Mutating a minibinder against a Methylophaga CZB domain

The surface this binder covered on its target, a CZB domain-containing protein from Methylophaga, was formed mainly by two helical stretches, where leucines, isoleucines and a tyrosine lay among charged and polar side chains. The binder, an 81-residue miniprotein, rested its first two helices against them. All structures and binding effects described here were inferred by computation, not observed.

Target sequence: MQKIILMASTASFLNTVKLDHAVWKNQIYAAIDTENYQFSVNDHTQCRLGEWYYRGAGASEYVALNNFKAIEKPHEQVHVSGKAAIQAAANGDKAETLNMLSAMEHASIQVVSAIDDLLDEYFNQLHRYSK

Starting binder sequence: SAAALAALLLEALGPVKRLARRMAGTPEQIGPLKEIAEDLYERMSSVEPDEETEEYKEEFEENLREFDEFMEEEERRARRR

Each trial mutated the best design so far, called the parent sequence. Target residues are labelled as such, and all others belong to the binder.

Trial 1 made D39L and R43Q in helix 2. D39 had lain against target E105 and I109 and hydrogen-bonded to the backbone of target H106, while R43 touched target I109 and V112, close to the like charge of target K25. What the pair did, basically, was boost predicted binding, and both mutations were carried forward. L39 touched target S102, E105 and I109, and Q43 hydrogen-bonded to target K25 and E105. Each mutation plausibly relieved a charge repulsion, though their shares could not be separated.

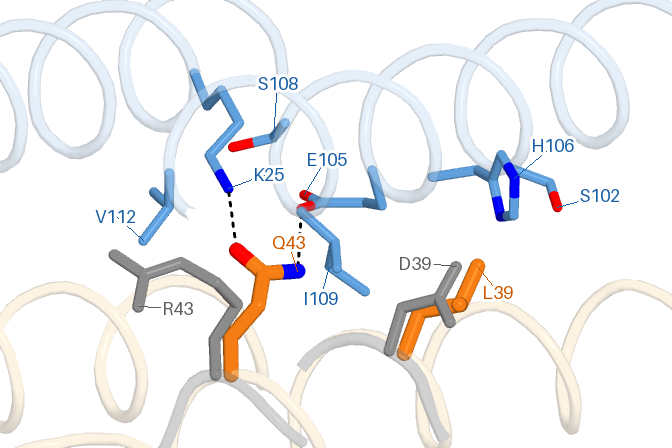
D39L and R43Q near target K25, E105 and I109, with old side chains in gray, new ones in orange and target residues in blue. Each close-up shows one of several predicted models, with close polar atoms joined by dashes; the description keeps to bonds found in a majority of the models.

Trial 2 combined S1F, L19I, L39S and Q43M. S1, at the binder's tip, had grazed target L19, L19 in helix 1 touched target I32, and L39 and Q43 both met target E105 and I109. The substitutions sharply reduced predicted affinity. F1 and I19 found additional contacts, but S39 kept only target E105, and M43 lay on target S108, I109 and V112 without glutamine's hydrogen bonds. The losses in helix 2 probably outweighed the gains elsewhere.

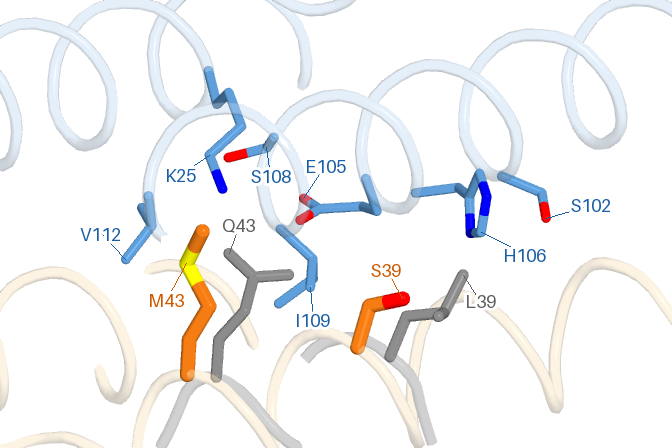
Q43M and L39S near target K25, E105, I109 and V112.

Trial 3 made L8M, R22M, M23F and L39I. In helix 1, L8 had touched target A22 and V23, R22 hydrogen-bonded to the backbone of target D33, and M23 met target K94 and L98. L39 covered target S102, E105 and I109. If tested, this variant should come out far behind the parent sequence. M8 and I39 shifted their contacts and F23 kept the same partners, while M22 only brushed the target. Losing arginine's hydrogen bond was one possible cause.

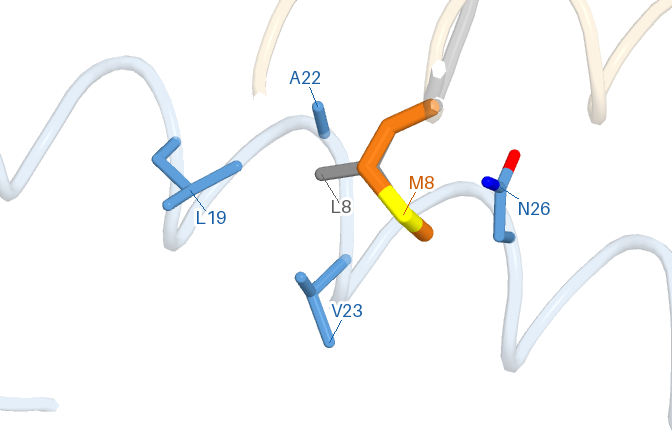
L8M beside target L19, A22, V23 and N26.

Trial 4 introduced L5Q, L8Y, L39V and Q43N. L5 and L8 had covered the nonpolar patch of target L19, A22 and V23, and L39 and Q43 the area around target E105. In the model, what these mutations did was greatly reduce binding. Y8 reached target L19 and V23, but Q5 made little contact, V39 lost target S102, and N43 merely grazed target K25. Asparagine, one carbon shorter than glutamine, apparently could not reach the same hydrogen-bond partners.

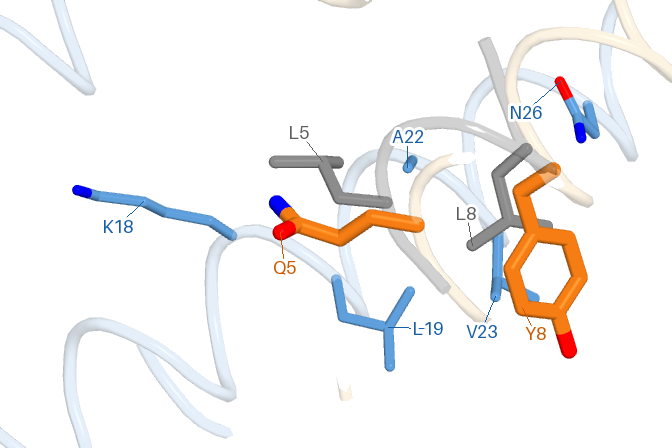
L8Y and L5Q beside target L19, A22, V23 and N26.

Trial 5 made S1H, L5F, V16L and R22H. S1 had skimmed target L19, L5 rested on it, V16 touched target Y29, and R22 bonded to the backbone of target D33. The substitutions reduced computed affinity. H1 hydrogen-bonded to target T16 and F5 added target A22, but L16 had no stable contact and H22 gave up the bond to target D33. New contacts near the binder's tip seemingly did not repay those lost farther along helix 1.

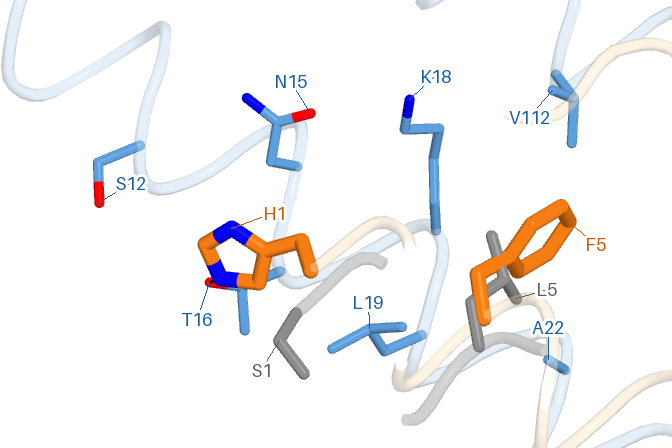
L5F and S1H near target N15, T16, L19 and A22.

Trial 6 combined S1V, L8V, P32V and L39Y. S1 had been near target L19, L8 on target A22 and V23, P32 in helix 2 on target L98, and L39 on target S102, E105 and I109. In a test, this design would be expected to trail the parent sequence. The valines kept much the same partners, Y39 exchanged target S102 for H106, and the unchanged R22 and I36 lost target D33 and L98, respectively. A small shift in how the binder sat may have been responsible.

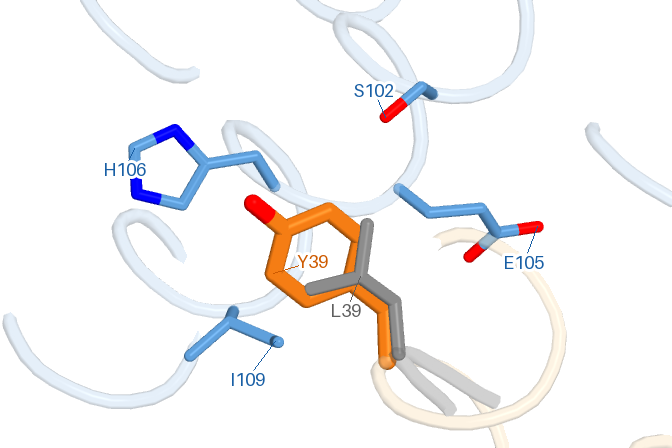
L39Y among target S102, E105, H106 and I109.

Trial 7 made R18N, L19Y, L33M and Q43A. R18 had formed a salt bridge with target D33, L19 touched target I32, L33 touched target L98, and Q43 linked target K25 and E105. The net effect was a large drop in predicted binding. Y19 extended to target T97 and L98, and M33 kept its partner, but N18 offered only a neutral hydrogen bond in place of the salt bridge, and A43 had no lasting contact. Those polar losses were the likeliest explanation.

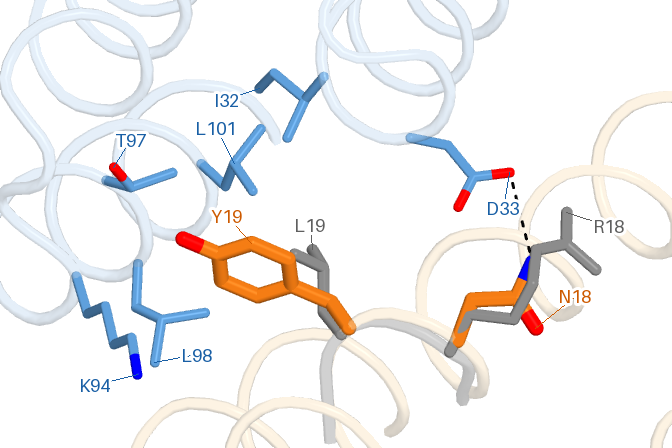
L19Y and R18N near target I32, D33, T97 and L98.

Trial 8 paired L19Q with Q43R, which restored the starting arginine. L19 had leaned on target I32, and Q43 had bonded to target K25 and E105. The substitutions greatly reduced modelled affinity. Q19 hardly reached the target, and R43 returned to target I109 and V112 without those hydrogen bonds. This fitted a preference for glutamine at 43, although losing the nonpolar contact at 19 could also have mattered.

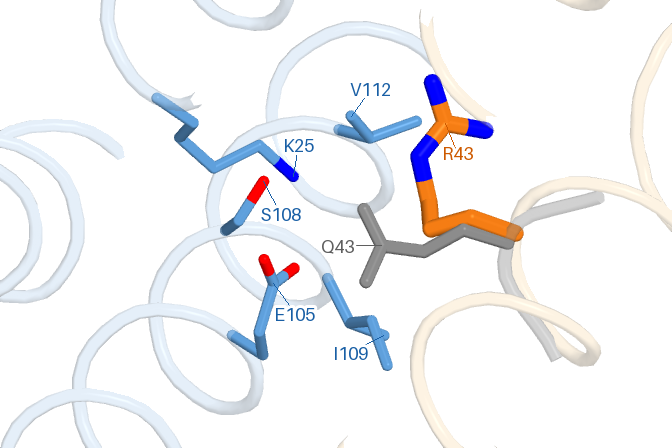
Q43R near target K25, E105, I109 and V112.

Trial 9 made P32S and I36H in helix 2. Both old residues had touched target L98, and I36 also met target L101 and S102. If tested, the pair should fall far behind the parent sequence. The binder could not be placed reliably on the target, so there were no new contacts to interpret. Polar side chains may have been poorly suited to this leucine patch.

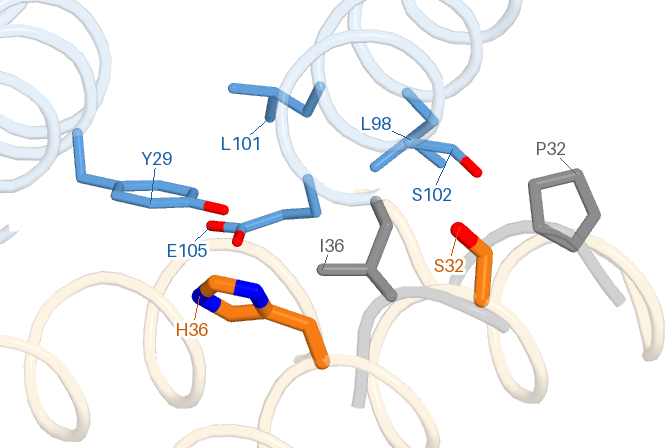
I36H and P32S with target L98, L101 and S102.

Trial 10 made E11A and L40P. E11 in helix 1 had only grazed target N26, while L40 in helix 2 lay against target E105. What the mutations did, basically, was reduce predicted binding. Both positions kept those contacts, but L39 lost target S102 and Q43 lost its hydrogen bond to target E105. Proline, which lacks a backbone NH, may have distorted the helix carrying them.

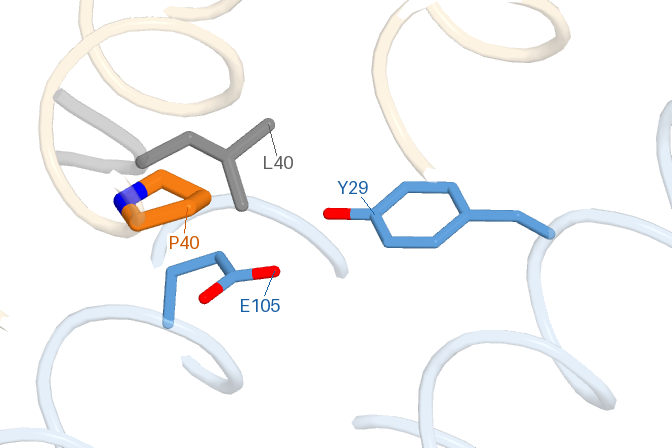
L40P beside target Y29 and E105.

Trial 11 combined L8A, A12R, P15F and E35G. L8 had touched target A22 and V23, A12 target Y29, and P15 target Y29 and D33, while E35 in helix 2 hydrogen-bonded to target S102. The substitutions enhanced predicted affinity, and all four entered the parent sequence. R12 stretched along target K25 and Y29, hydrogen-bonded to target N26 and the backbone of target A22, and formed a salt bridge with target E105. F15 added target A30, and E11 now bonded to target N26. A8 kept only a backbone hydrogen bond, and G35 had no stable contact. The network around R12 probably outweighed these losses and the nearby positive charge of target K25, but no mutation was tried alone.

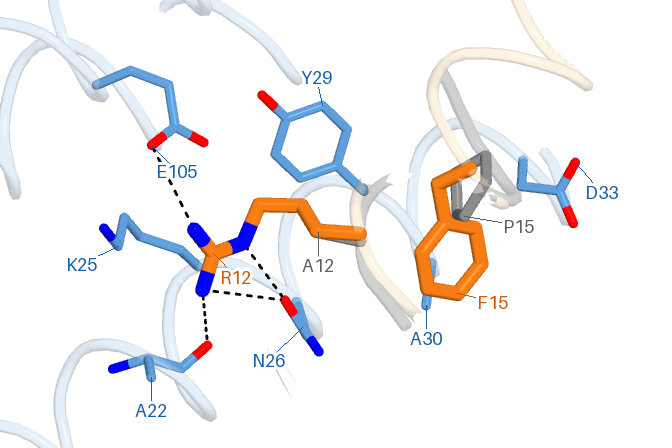
A12R and P15F near target K25, N26, Y29, A30 and E105.

Trial 12 made R18N, R22Y, M23H and Q29W. In the new parent sequence both arginines had formed salt bridges with target D33, M23 touched target K94 and L98, and Q29 in helix 2 met target K94, A95 and L98. If tested, this variant should come out behind the parent sequence. N18 hydrogen-bonded to target D33, Y22 lay on target K94, and H23 and W29 stayed on target L98. Removing the positive charges around the target's aspartate was the probable cost.

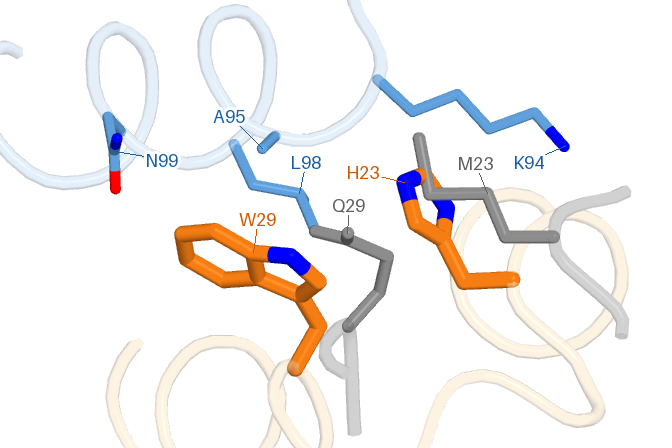
Q29W and M23H beside target K94, A95 and L98.

Trial 13 made R22K and P32K. R22 had paired with target D33 and bonded to the backbone of target I32 and D33, while P32 rested on target L98. What the lysines did, essentially, was leave predicted binding as it was, so they were not kept. K22 preserved the salt bridge, and K32 retained target L98 while bonding to target N99. Lysine apparently supplied enough charge at one site and enough nonpolar chain at the other.

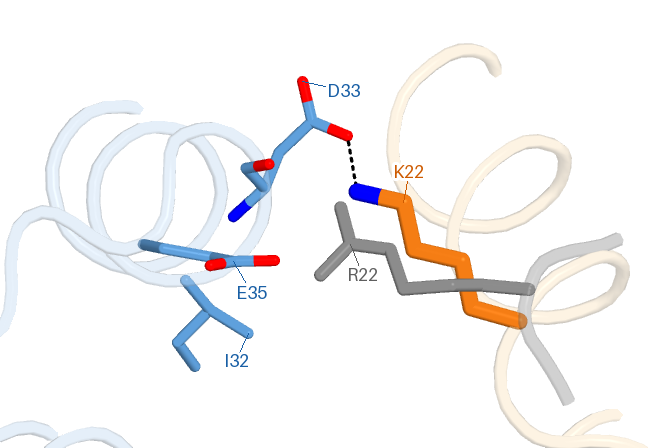
R22K near target I32, D33 and E35.

Trial 14 introduced E11I, F15V, M23S and Q29E. E11 had bonded to target N26, F15 covered target Y29, A30 and D33, and M23 and Q29 both touched target K94 and L98. The substitutions were about neutral for computed affinity, and the parent sequence stayed. I11 and S23 made little or no contact, while V15 and E29 kept most of their partners. Either the lost contacts mattered little, or gains elsewhere, such as I36 meeting target L101, offset them.

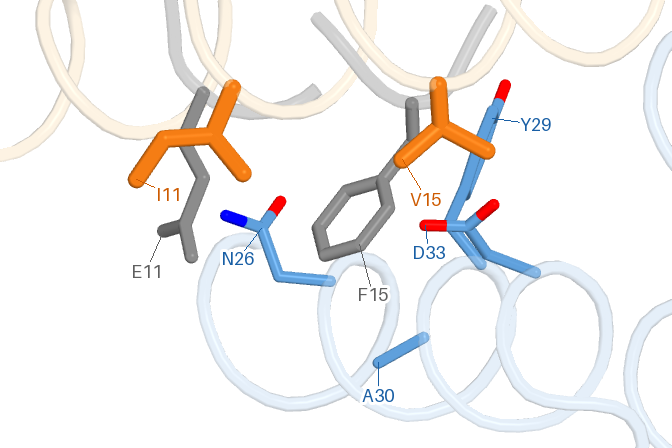
F15V and E11I beside target N26, Y29, A30 and D33.

Trial 15 made A4L and L39I. A4 in helix 1 had touched target L19, and L39 in this parent sequence touched target S102 and E105. If tested, the pair should come out level with the parent sequence, which was retained. L4 kept the same partner, and I39 met target E105, H106 and I109. Isoleucine seemed acceptable here, suggesting that the drop in trial 3 owed more to the other mutations, though the background differed.

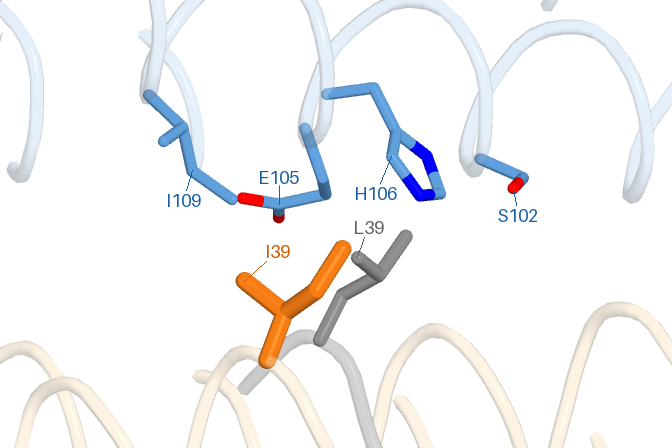
L39I among target S102, E105, H106 and I109.

Trial 16 made F15H and Q29Y. F15 had lain over target Y29, A30 and D33, and Q29 over target K94, A95 and L98. The mutations basically left modelled binding unchanged and were not adopted. Both rings kept those partners, and H15 added a hydrogen bond to target D33. Similar coverage probably explained the similar result.

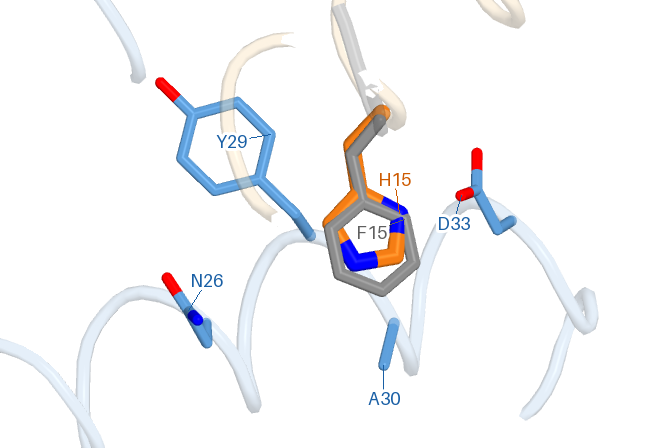
F15H beside target Y29, A30 and D33.

The best design overall came from trial 11 and carried L8A, A12R, P15F, E35G, D39L and R43Q. It was predicted to bind far better than the starting design, and its interface was modelled with confidence.

Final binder sequence: SAAALAAALLERLGFVKRLARRMAGTPEQIGPLKGIAELLYEQMSSVEPDEETEEYKEEFEENLREFDEFMEEEERRARRR

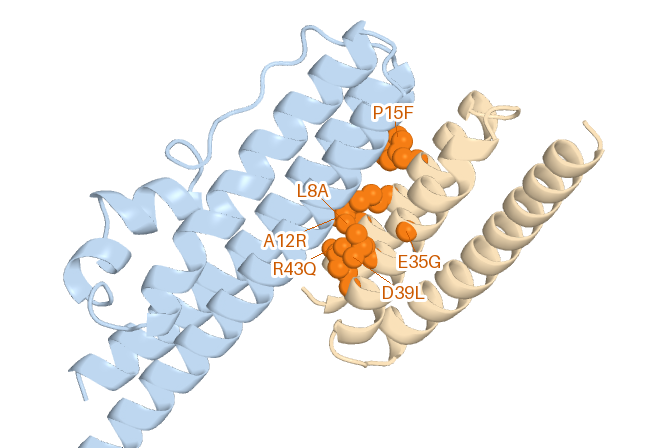
The final complex, with the target in pale blue, the binder in pale orange and side chains that differ from the start as orange spheres.

Taken together, the predictions favored nonpolar contacts flanked by well-matched polar ones. On helix 1, that meant arginine at 12, reaching target N26 and E105, and positive side chains at 18 and 22 beside target D33, with lysine a plausible alternative at 22. Phenylalanine, histidine and valine all appeared acceptable at 15, over target Y29. Leucines at 19 and 33 and isoleucine at 36 covered target L98. Farther along helix 2, the predictions favored leucine or isoleucine at 39 and glutamine at 43, bridging target K25 and E105. Positions 4, 11, 23 and 29 looked more permissive.

The predictions disfavored designs that replaced Q43, removed the positive charges near target D33, put polar residues at both 32 and 36, or placed proline at 40, and larger residues at position 1 never accompanied a gain. Since every trial changed several residues, each of these preferences remained an inference from combined mutations.